# Designing a minibinder against a Eubacteriales transcriptional repressor

The target is a transcriptional repressor from Eubacteriales.

Target sequence: MQRYETKQRKRLFSFFSENPDRQFTIEELTNSIDDISLSAIYRNVNRMLRDGTIKRFQAEGQRKFLYQYVGGDCSKHLHLKCNSCGRIIHIEGEKANAVVDSVRESFDFDMDKKATMIIGECSQCK

Starting binder sequence: DSEEYDDMLAVVADMYKDSYGSGIDMKVMISEMKKILAKLEKARDKLSPEQRRKLAILQKLVSELEAANQ

Folding the sequences together gives this model.
Amino acid sequence: MQRYETKQRKRLFSFFSENPDRQFTIEELTNSIDDISLSAIYRNVNRMLRDGTIKRFQAEGQRKFLYQYVGGDCSKHLHLKCNSCGRIIHIEGEKANAVVDSVRESFDFDMDKKATMIIGECSQCK
Amino acid sequence: DSEEYDDMLAVVADMYKDSYGSGIDMKVMISEMKKILAKLEKARDKLSPEQRRKLAILQKLVSELEAANQ
């Protein structure tokens, strides 16, 4: 049981990490990864969401949820999402710290970077 | 153990939230959620009061989802 789950988790992780620029539906995951049950996909996706390996998105007016690799160290990153094209921009280092510090200094509020997604529109889509 | 049951409850909750957006046949989604809920119901005596409350909520939500997709 534990060994089988670990193999499935590794295959899902590899699928996401080898395709970091792509967004997937659950249907696409089920079709791309053989011999994995729907419940196992949701269990492993849920785990990956909790540990910050992937993010879940939904475009305005769309019913489909999309999942994308953001990396295992996303607790140190902020993410921007373009609502028009779906492009993900990773903010890290001093730039991410500046945003976090500004919110803390102005509002005495500590951002949860892992749970934060800033939605907007990139200049190419304006 | 309590962590295992929390994981099962979370899976159903995530499936429910994703049910309209998954791209998978709604009947298949509902069937899979019901299988997990049935396992939790069979283990009801081992659930905490909080887990039983979550189970009852999810059973109702999935039942309403099923009725809406008849």

Nothing here comes from an experiment: all structures and effects on binding are computed predictions.

## Variant 1

Problem: Binder A10 grazes target N46, while loop residue I24 rests against target I26, E27 and L38. What follows from A to F at position 10 and I to T at position 24?

Solution: Predicted binding is weaker, so the starting design remains the parent sequence. No reliable pose emerges, but small, polar threonine may cover the hydrophobic patch poorly.

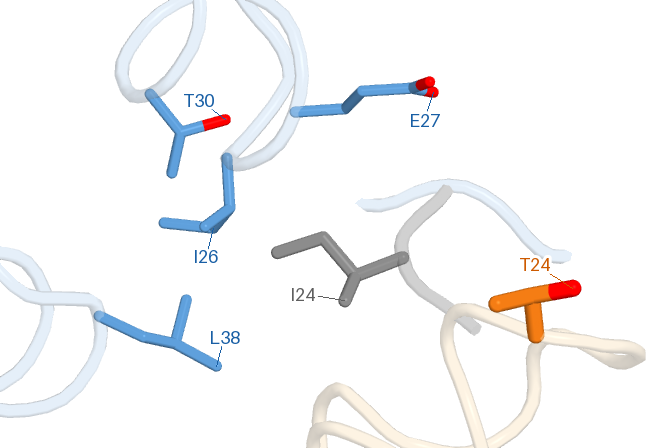
I to T at position 24, overlaid on the parent's pose, with the old side chain gray, the new orange, and target I26, E27 and L38 blue. Only one of the repeated predictions is pictured each time, with dashes for its possible hydrogen bonds; some don't hold up in repeat predictions, and the text doesn't count them.

## Variant 2

Problem: Binder M15 touches target L38 and Y42, and binder G21 shares a backbone hydrogen bond with target F65. How do M to A at position 15 and G to D at position 21 fare?

Solution: Computed binding drops sharply, and neither is kept. The pose is uncertain; alanine may leave a hydrophobic gap.

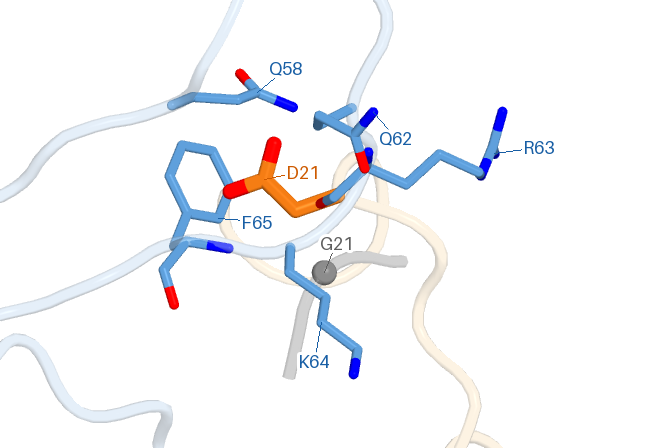
G to D at position 21, overlaid on the parent's pose, near target R63 and F65.

## Variant 3

Problem: Binder D14 hydrogen-bonds to target N46; binder D18 hydrogen-bonds to target Y42 and touches F65. What about D to M at position 14 with D to E at position 18?

Solution: This variant is predicted to bind better and becomes the parent sequence. M14 lies against target Y42 and N46, while E18 touches target Y42 and F65 and hydrogen-bonds to Y67. Added nonpolar contact or glutamate's longer reach could be responsible.

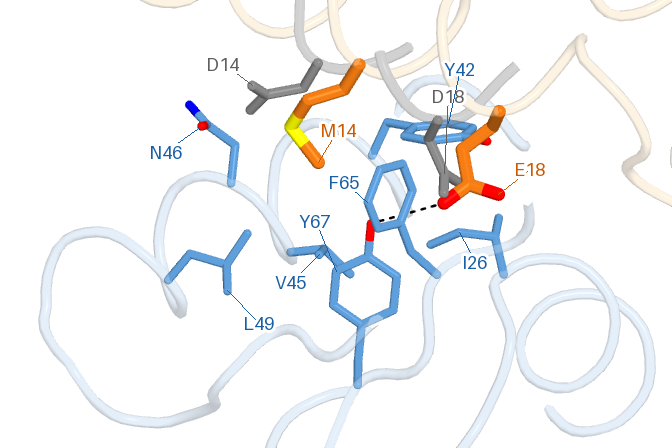
D to M at position 14 and D to E at position 18, with target Y42, N46, F65 and Y67.

## Variant 4

Problem: Binder E18 contacts target Y42, F65 and Y67, whereas binder E32 only brushes target S39. What do E to H at position 18 and E to D at position 32 do?

Solution: Predicted binding is much weaker, and the parent sequence stays. Histidine's ring may fit poorly among the aromatics, though no dependable pose shows this.

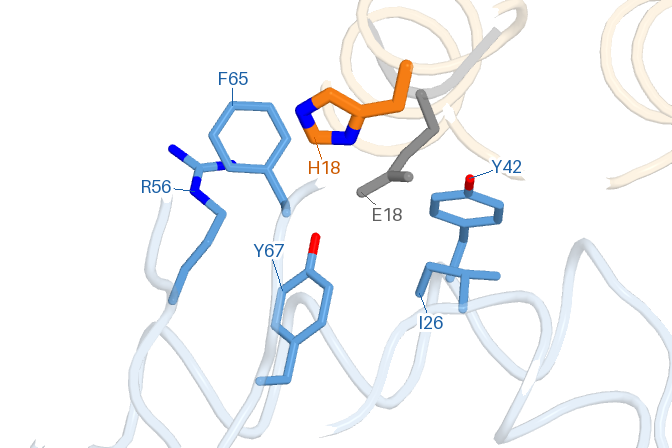
E to H at position 18, with target Y42, F65 and Y67.

## Variant 5

Problem: Binder D7 forms a salt bridge with target R50, and binder M14 meets target Y42 and N46. What follows from D to Y at position 7 and M to Y at position 14?

Solution: Computed binding falls steeply, and both are dropped. The binder cannot be placed reliably; lost charge pairing and crowding are plausible causes.

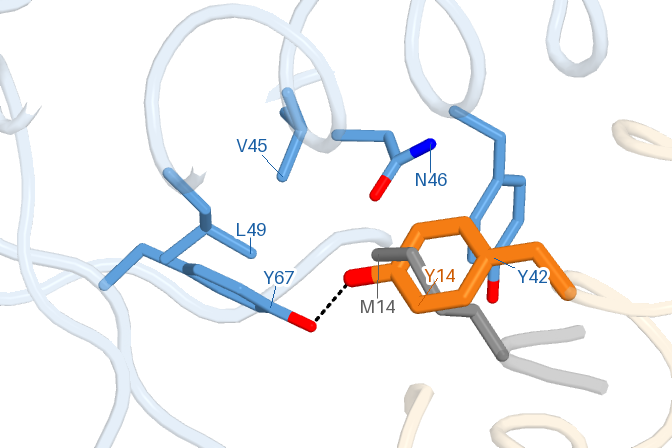
M to Y at position 14, with target Y42 and N46.

## Variant 6

Problem: Binder E18 contacts target Y42, F65 and Y67; M29, in the binder's second helix, touches target L38 and Y42. How do E to D at position 18 and M to L at position 29 fare?

Solution: Predicted binding is about the same, so the parent sequence stays. D18 hydrogen-bonds to target Y42 and Y67, and L29 still touches Y42, suggesting that similar chemistry suffices here.

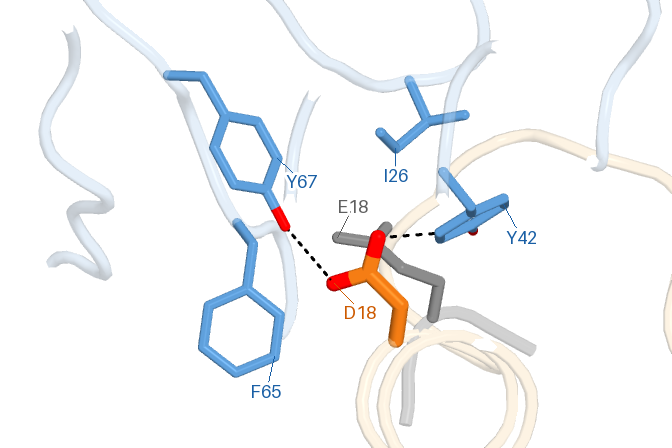
E to D at position 18, with target Y42, F65 and Y67.

## Variant 7

Problem: Binder E3 skims target R50, and binder E18 sits against target Y42 and F65, hydrogen-bonded to Y67. What about E to Q at position 3 with E to D at position 18?

Solution: Computed binding holds roughly steady, and neither is adopted. Q3 remains peripheral, while D18 keeps the ring contacts and hydrogen-bonds to target Y42 instead. Either acid seems acceptable in this parent sequence.

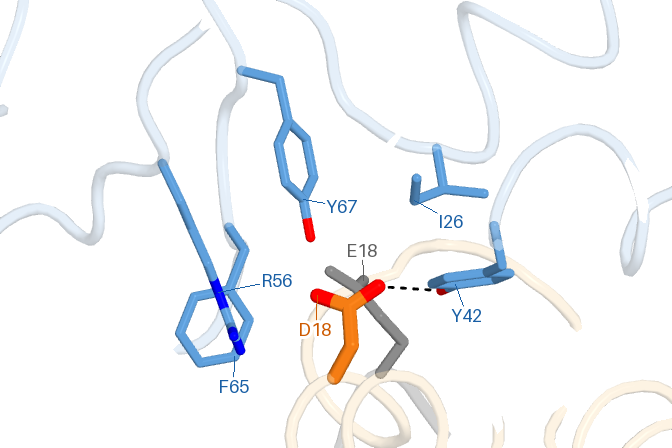
E to D at position 18, with target Y42, R56, F65 and Y67.

## Variant 8

Problem: Binder K17 grazes target F65, and binder G21 now has no stable contact. What do K to Y at position 17 and G to D at position 21 do?

Solution: Computed binding goes up, and both enter the parent sequence. Y17 hydrogen-bonds to target Q58 and lies against R63 and F65. D21 meets target Q62 and hydrogen-bonds to the backbone of R63. Binder E18 trades its bond to target Y67 for one to the F65 backbone. Removing a positive charge and adding an acid probably suits this basic loop.

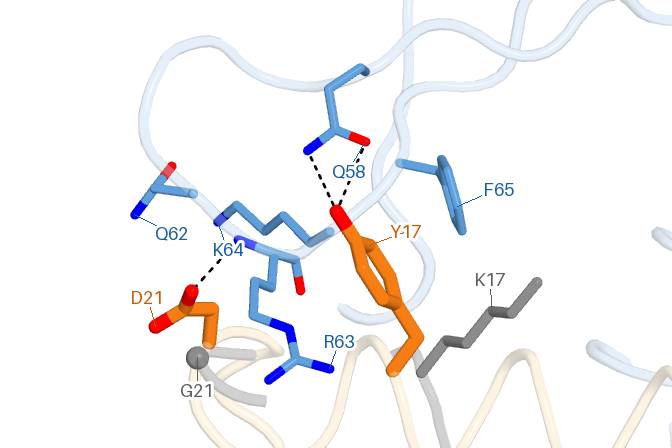
K to Y at position 17 and G to D at position 21, with target Q58, Q62, R63 and F65.

## Variant 9

Problem: Binder M15 leans on target Y42, and binder E32 brushes target L38 and S39. What follows from M to L at position 15 and E to Y at position 32?

Solution: The variant is predicted to bind far worse and is discarded. Without a trustworthy pose, poor fit of branched leucine or bulky tyrosine is only a guess.

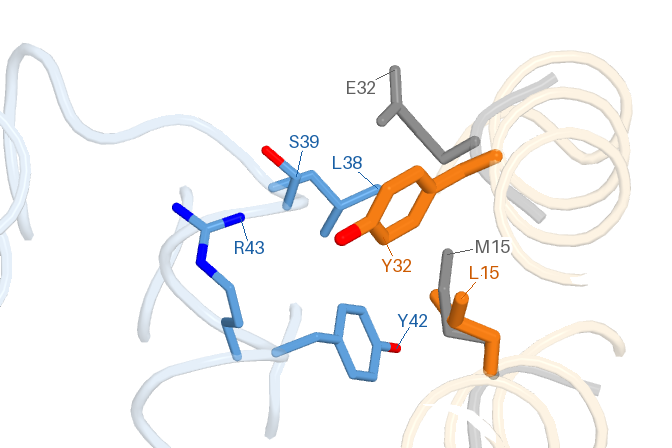
M to L at position 15 and E to Y at position 32, with target L38, S39 and Y42.

## Variant 10

Problem: Binder M14 touches target Y42 and N46, while G23 in the binder's loop skims target E27. How do M to W at position 14 and G to K at position 23 fare?

Solution: Predicted binding is far weaker, and neither is kept. W14 contacts target F65 instead, K23 only brushes target E27 and K64, and binder M29 shifts from target Y42 to L38. The large indole or the loss of flexible glycine may disturb the fit.

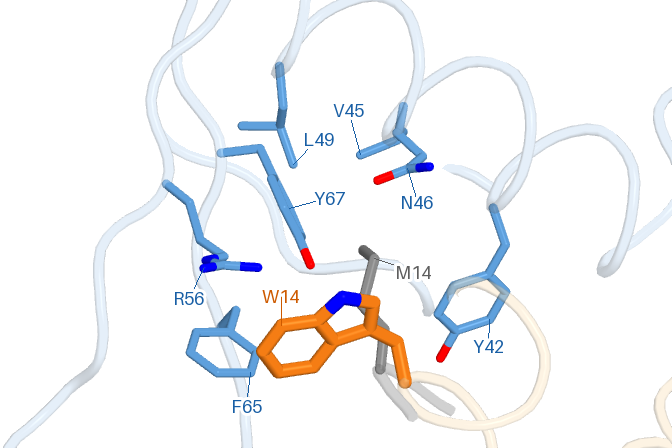
M to W at position 14, with target Y42, N46 and F65.

## Variant 11

Problem: Binder M15 touches target Y42, and binder Y17 engages target Q58, R63 and F65. What about M to Y at position 15 with Y to L at position 17?

Solution: Computed binding goes down, so the parent sequence stands. Y15 reaches target L38 and Y42, but L17 retains only F65, and binder E18 loses its bonds to target Y42 and F65 while gaining one to Y67. A looser hold on the target loop may outweigh the new contacts.

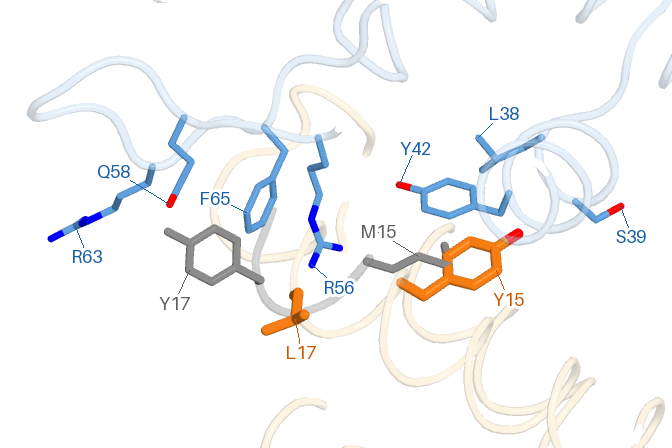
M to Y at position 15 and Y to L at position 17, with target L38, Y42, Q58 and F65.

## Variant 12

Problem: Binder Y17 hydrogen-bonds to target Q58, and binder E18 to target Y42 and the F65 backbone. What do Y to M at position 17 and E to D at position 18 do?

Solution: The pair is predicted to bind worse and is dropped. M17 touches only target F65, D18 only target Y42, and binder D21 loses target Q62 and R63. Aspartate was tolerated earlier, so losing tyrosine may matter more, although glutamate's reach could now count too.

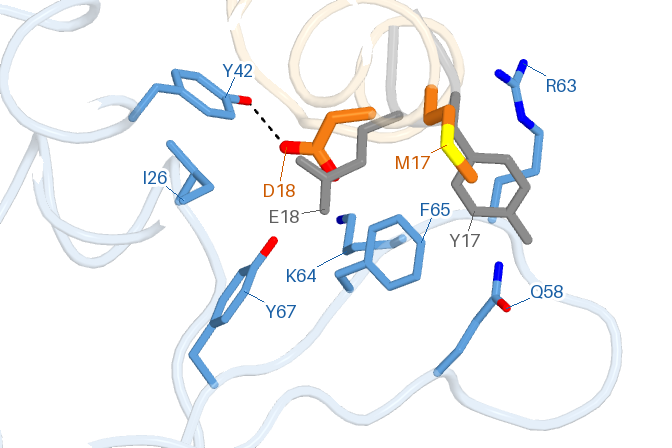
Y to M at position 17 and E to D at position 18, with target Y42, Q58 and F65.

## Variant 13

Problem: Binder D21 meets target Q62 and R63, and binder I24 covers target I26, E27 and L38. What follows from D to L at position 21 and I to E at position 24?

Solution: Predicted binding weakens greatly, and the parent sequence stays. L21 touches target F65 and has a backbone hydrogen bond to R63, but E24 finds no lasting partner. An acid probably suits neither the hydrophobic patch nor the like charge of target E27.

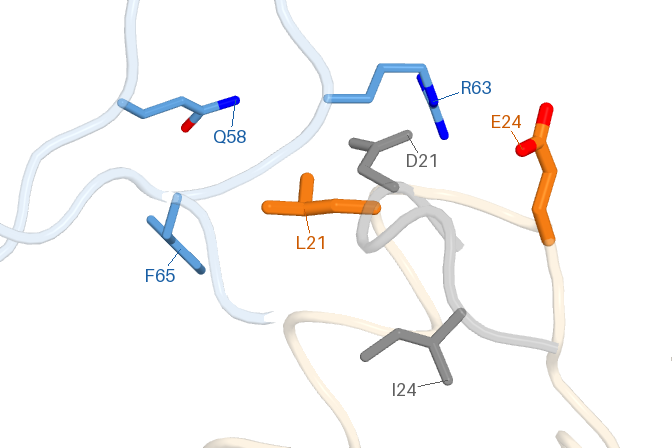
D to L at position 21 and I to E at position 24, with the old binder overlaid on the new pose, and target Q58, R63 and F65.

## Variant 14

Problem: Binder D7 pairs with the charge of target R50, and binder S22 grazes target E27. How do D to W at position 7 and S to I at position 22 fare?

Solution: Computed binding declines, and neither carries forward. W7 lies against target R47 and R50, and I22 against target I26 and K64. These contacts may not repay the lost salt bridge.

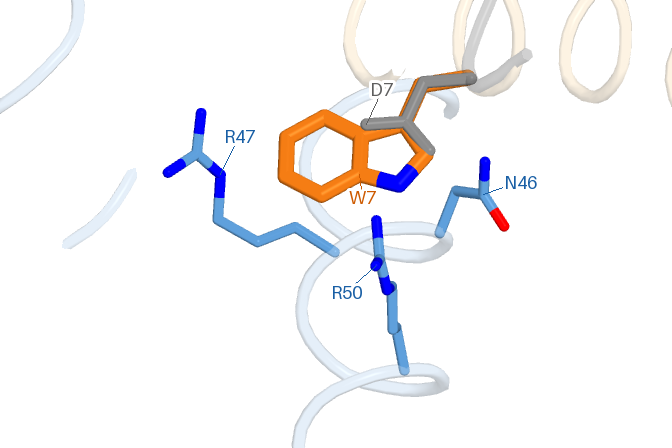
D to W at position 7, with target R47 and R50.

## Variant 15

Problem: Binder M14 and M15 both touch target Y42, with M14 also reaching target N46. What about M to Y at position 14 with M to F at position 15?

Solution: This variant is predicted to bind much worse and is set aside. Its placement is unresolved, but adjacent rings may crowd target Y42.

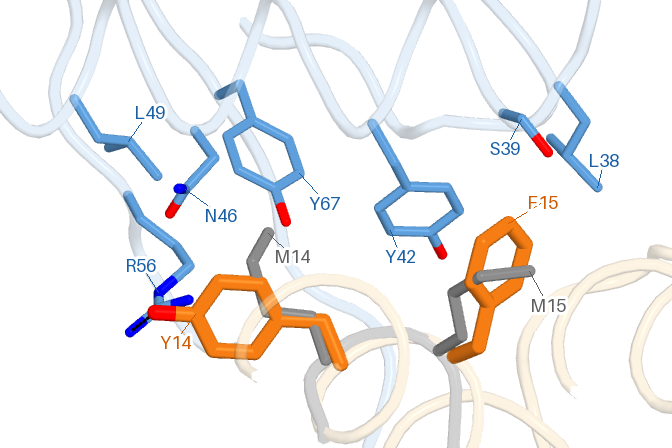
M to Y at position 14 and M to F at position 15, with target L38, Y42 and N46.

## Variant 16

Problem: Binder D7 makes a salt bridge to target R50, and binder V28 skims target L38. What do D to N at position 7 and V to A at position 28 do?

Solution: Computed binding goes down sharply, so neither is kept. N7 hydrogen-bonds to target R50, and A28 still skims target L38. Asparagine has aspartate's size without its charge, suggesting that charge matters, though alanine may also contribute.

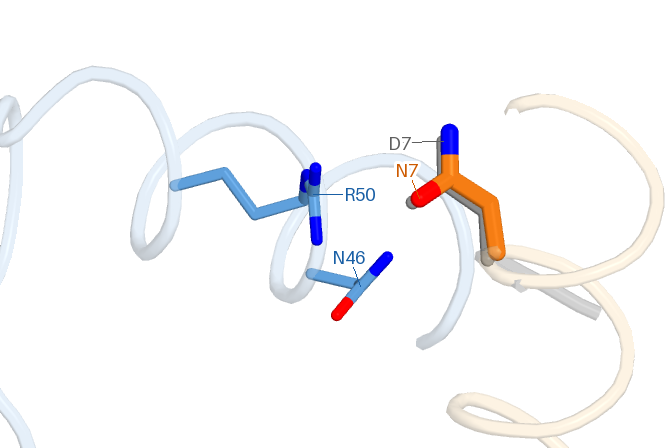
D to N at position 7, with target N46 and R50.

## Variant 17

Problem: Binder Y17 hydrogen-bonds to target Q58 and touches R63 and F65; binder S22 brushes target E27. What follows from Y to F at position 17 and S to T at position 22?

Solution: Predicted binding is much weaker, and both are dropped. F17 retains only target F65, while T22 stays marginal. Binder D21 gains a salt bridge to target R63 but loses the bond to its backbone. Tyrosine's hydroxyl probably helps organize this region.

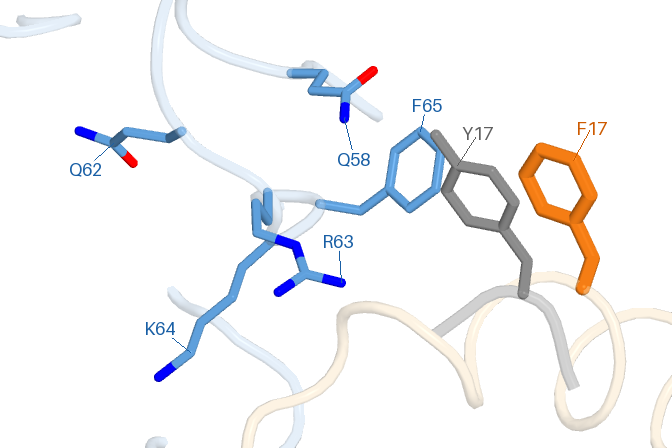
Y to F at position 17, with target Q58, R63 and F65.

## Variant 18

Problem: Binder E3 now forms a salt bridge with target R50, and binder M14 touches target Y42 and N46. How do E to K at position 3 and M to F at position 14 fare?

Solution: Computed binding falls a long way, leaving the parent sequence in place. F14 adds contacts with target V45, L49 and Y67, but K3 disengages and binder D7 also loses its bridge to target R50. Charge repulsion or the ring's bulk may displace the helix.

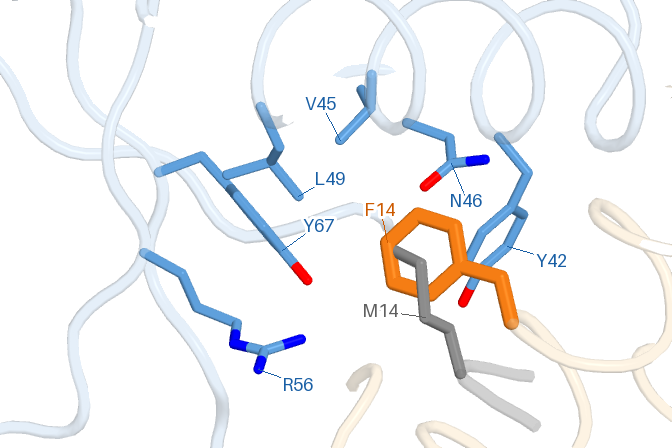
M to F at position 14, with target Y42, V45, L49 and Y67.

## Variant 19

Problem: Binder M14 rests against target Y42 and N46, and binder E32 grazes target L38 and S39. What about M to D at position 14 with E to A at position 32?

Solution: Predicted binding is stronger, and both are kept. D14 touches target Y42 and F65, hydrogen-bonds to N46 and forms a salt bridge with R56; A32 stays peripheral. The starting D14 lacked that bridge, so the intervening substitutions may have changed what this position can do.

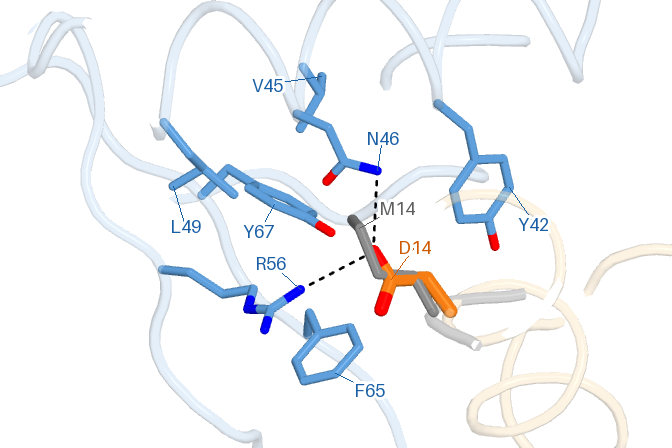
M to D at position 14, with target Y42, N46, R56 and F65.

## What the target wants from a binder

Variant 19 is the best overall and is predicted to bind far better than the start, with a confidently modelled interface. It carries K to Y at position 17, D to E at position 18, G to D at position 21 and E to A at position 32.

Final sequence: DSEEYDDMLAVVADMYYESYDSGIDMKVMISAMKKILAKLEKARDKLSPEQRRKLAILQKLVSELEAANQ

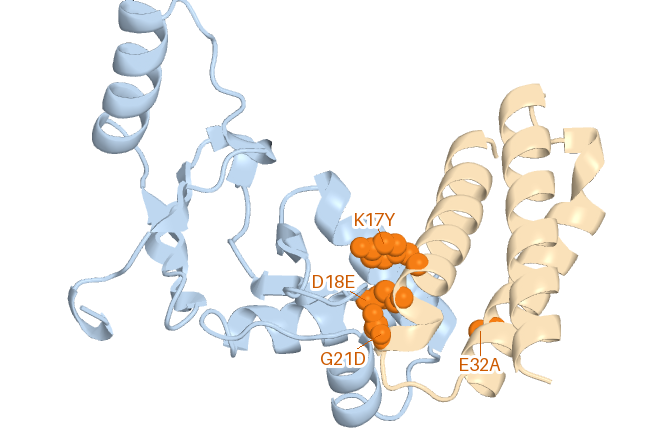
The final complex, with the target pale blue, the binder pale orange and side chains that differ from the start as orange spheres.

The predictions favor acids along the binder's first helix: E3 and D7 pair with target R50, D7 also with target R47, and D14 with target R56. Further along, they favor tyrosine at position 17 to hydrogen-bond with target Q58, and acids at 18 and 21 to engage the backbone of target F65 and R63. Binder V11, M15 and I24 supply nonpolar cover around target Y42 and L38.

Predicted binding is weaker in variants that remove the charge at position 7, place an aromatic ring at 14, replace M15 or Y17, or make position 24 polar. Because substitutions always come in pairs, each of these preferences is an inference.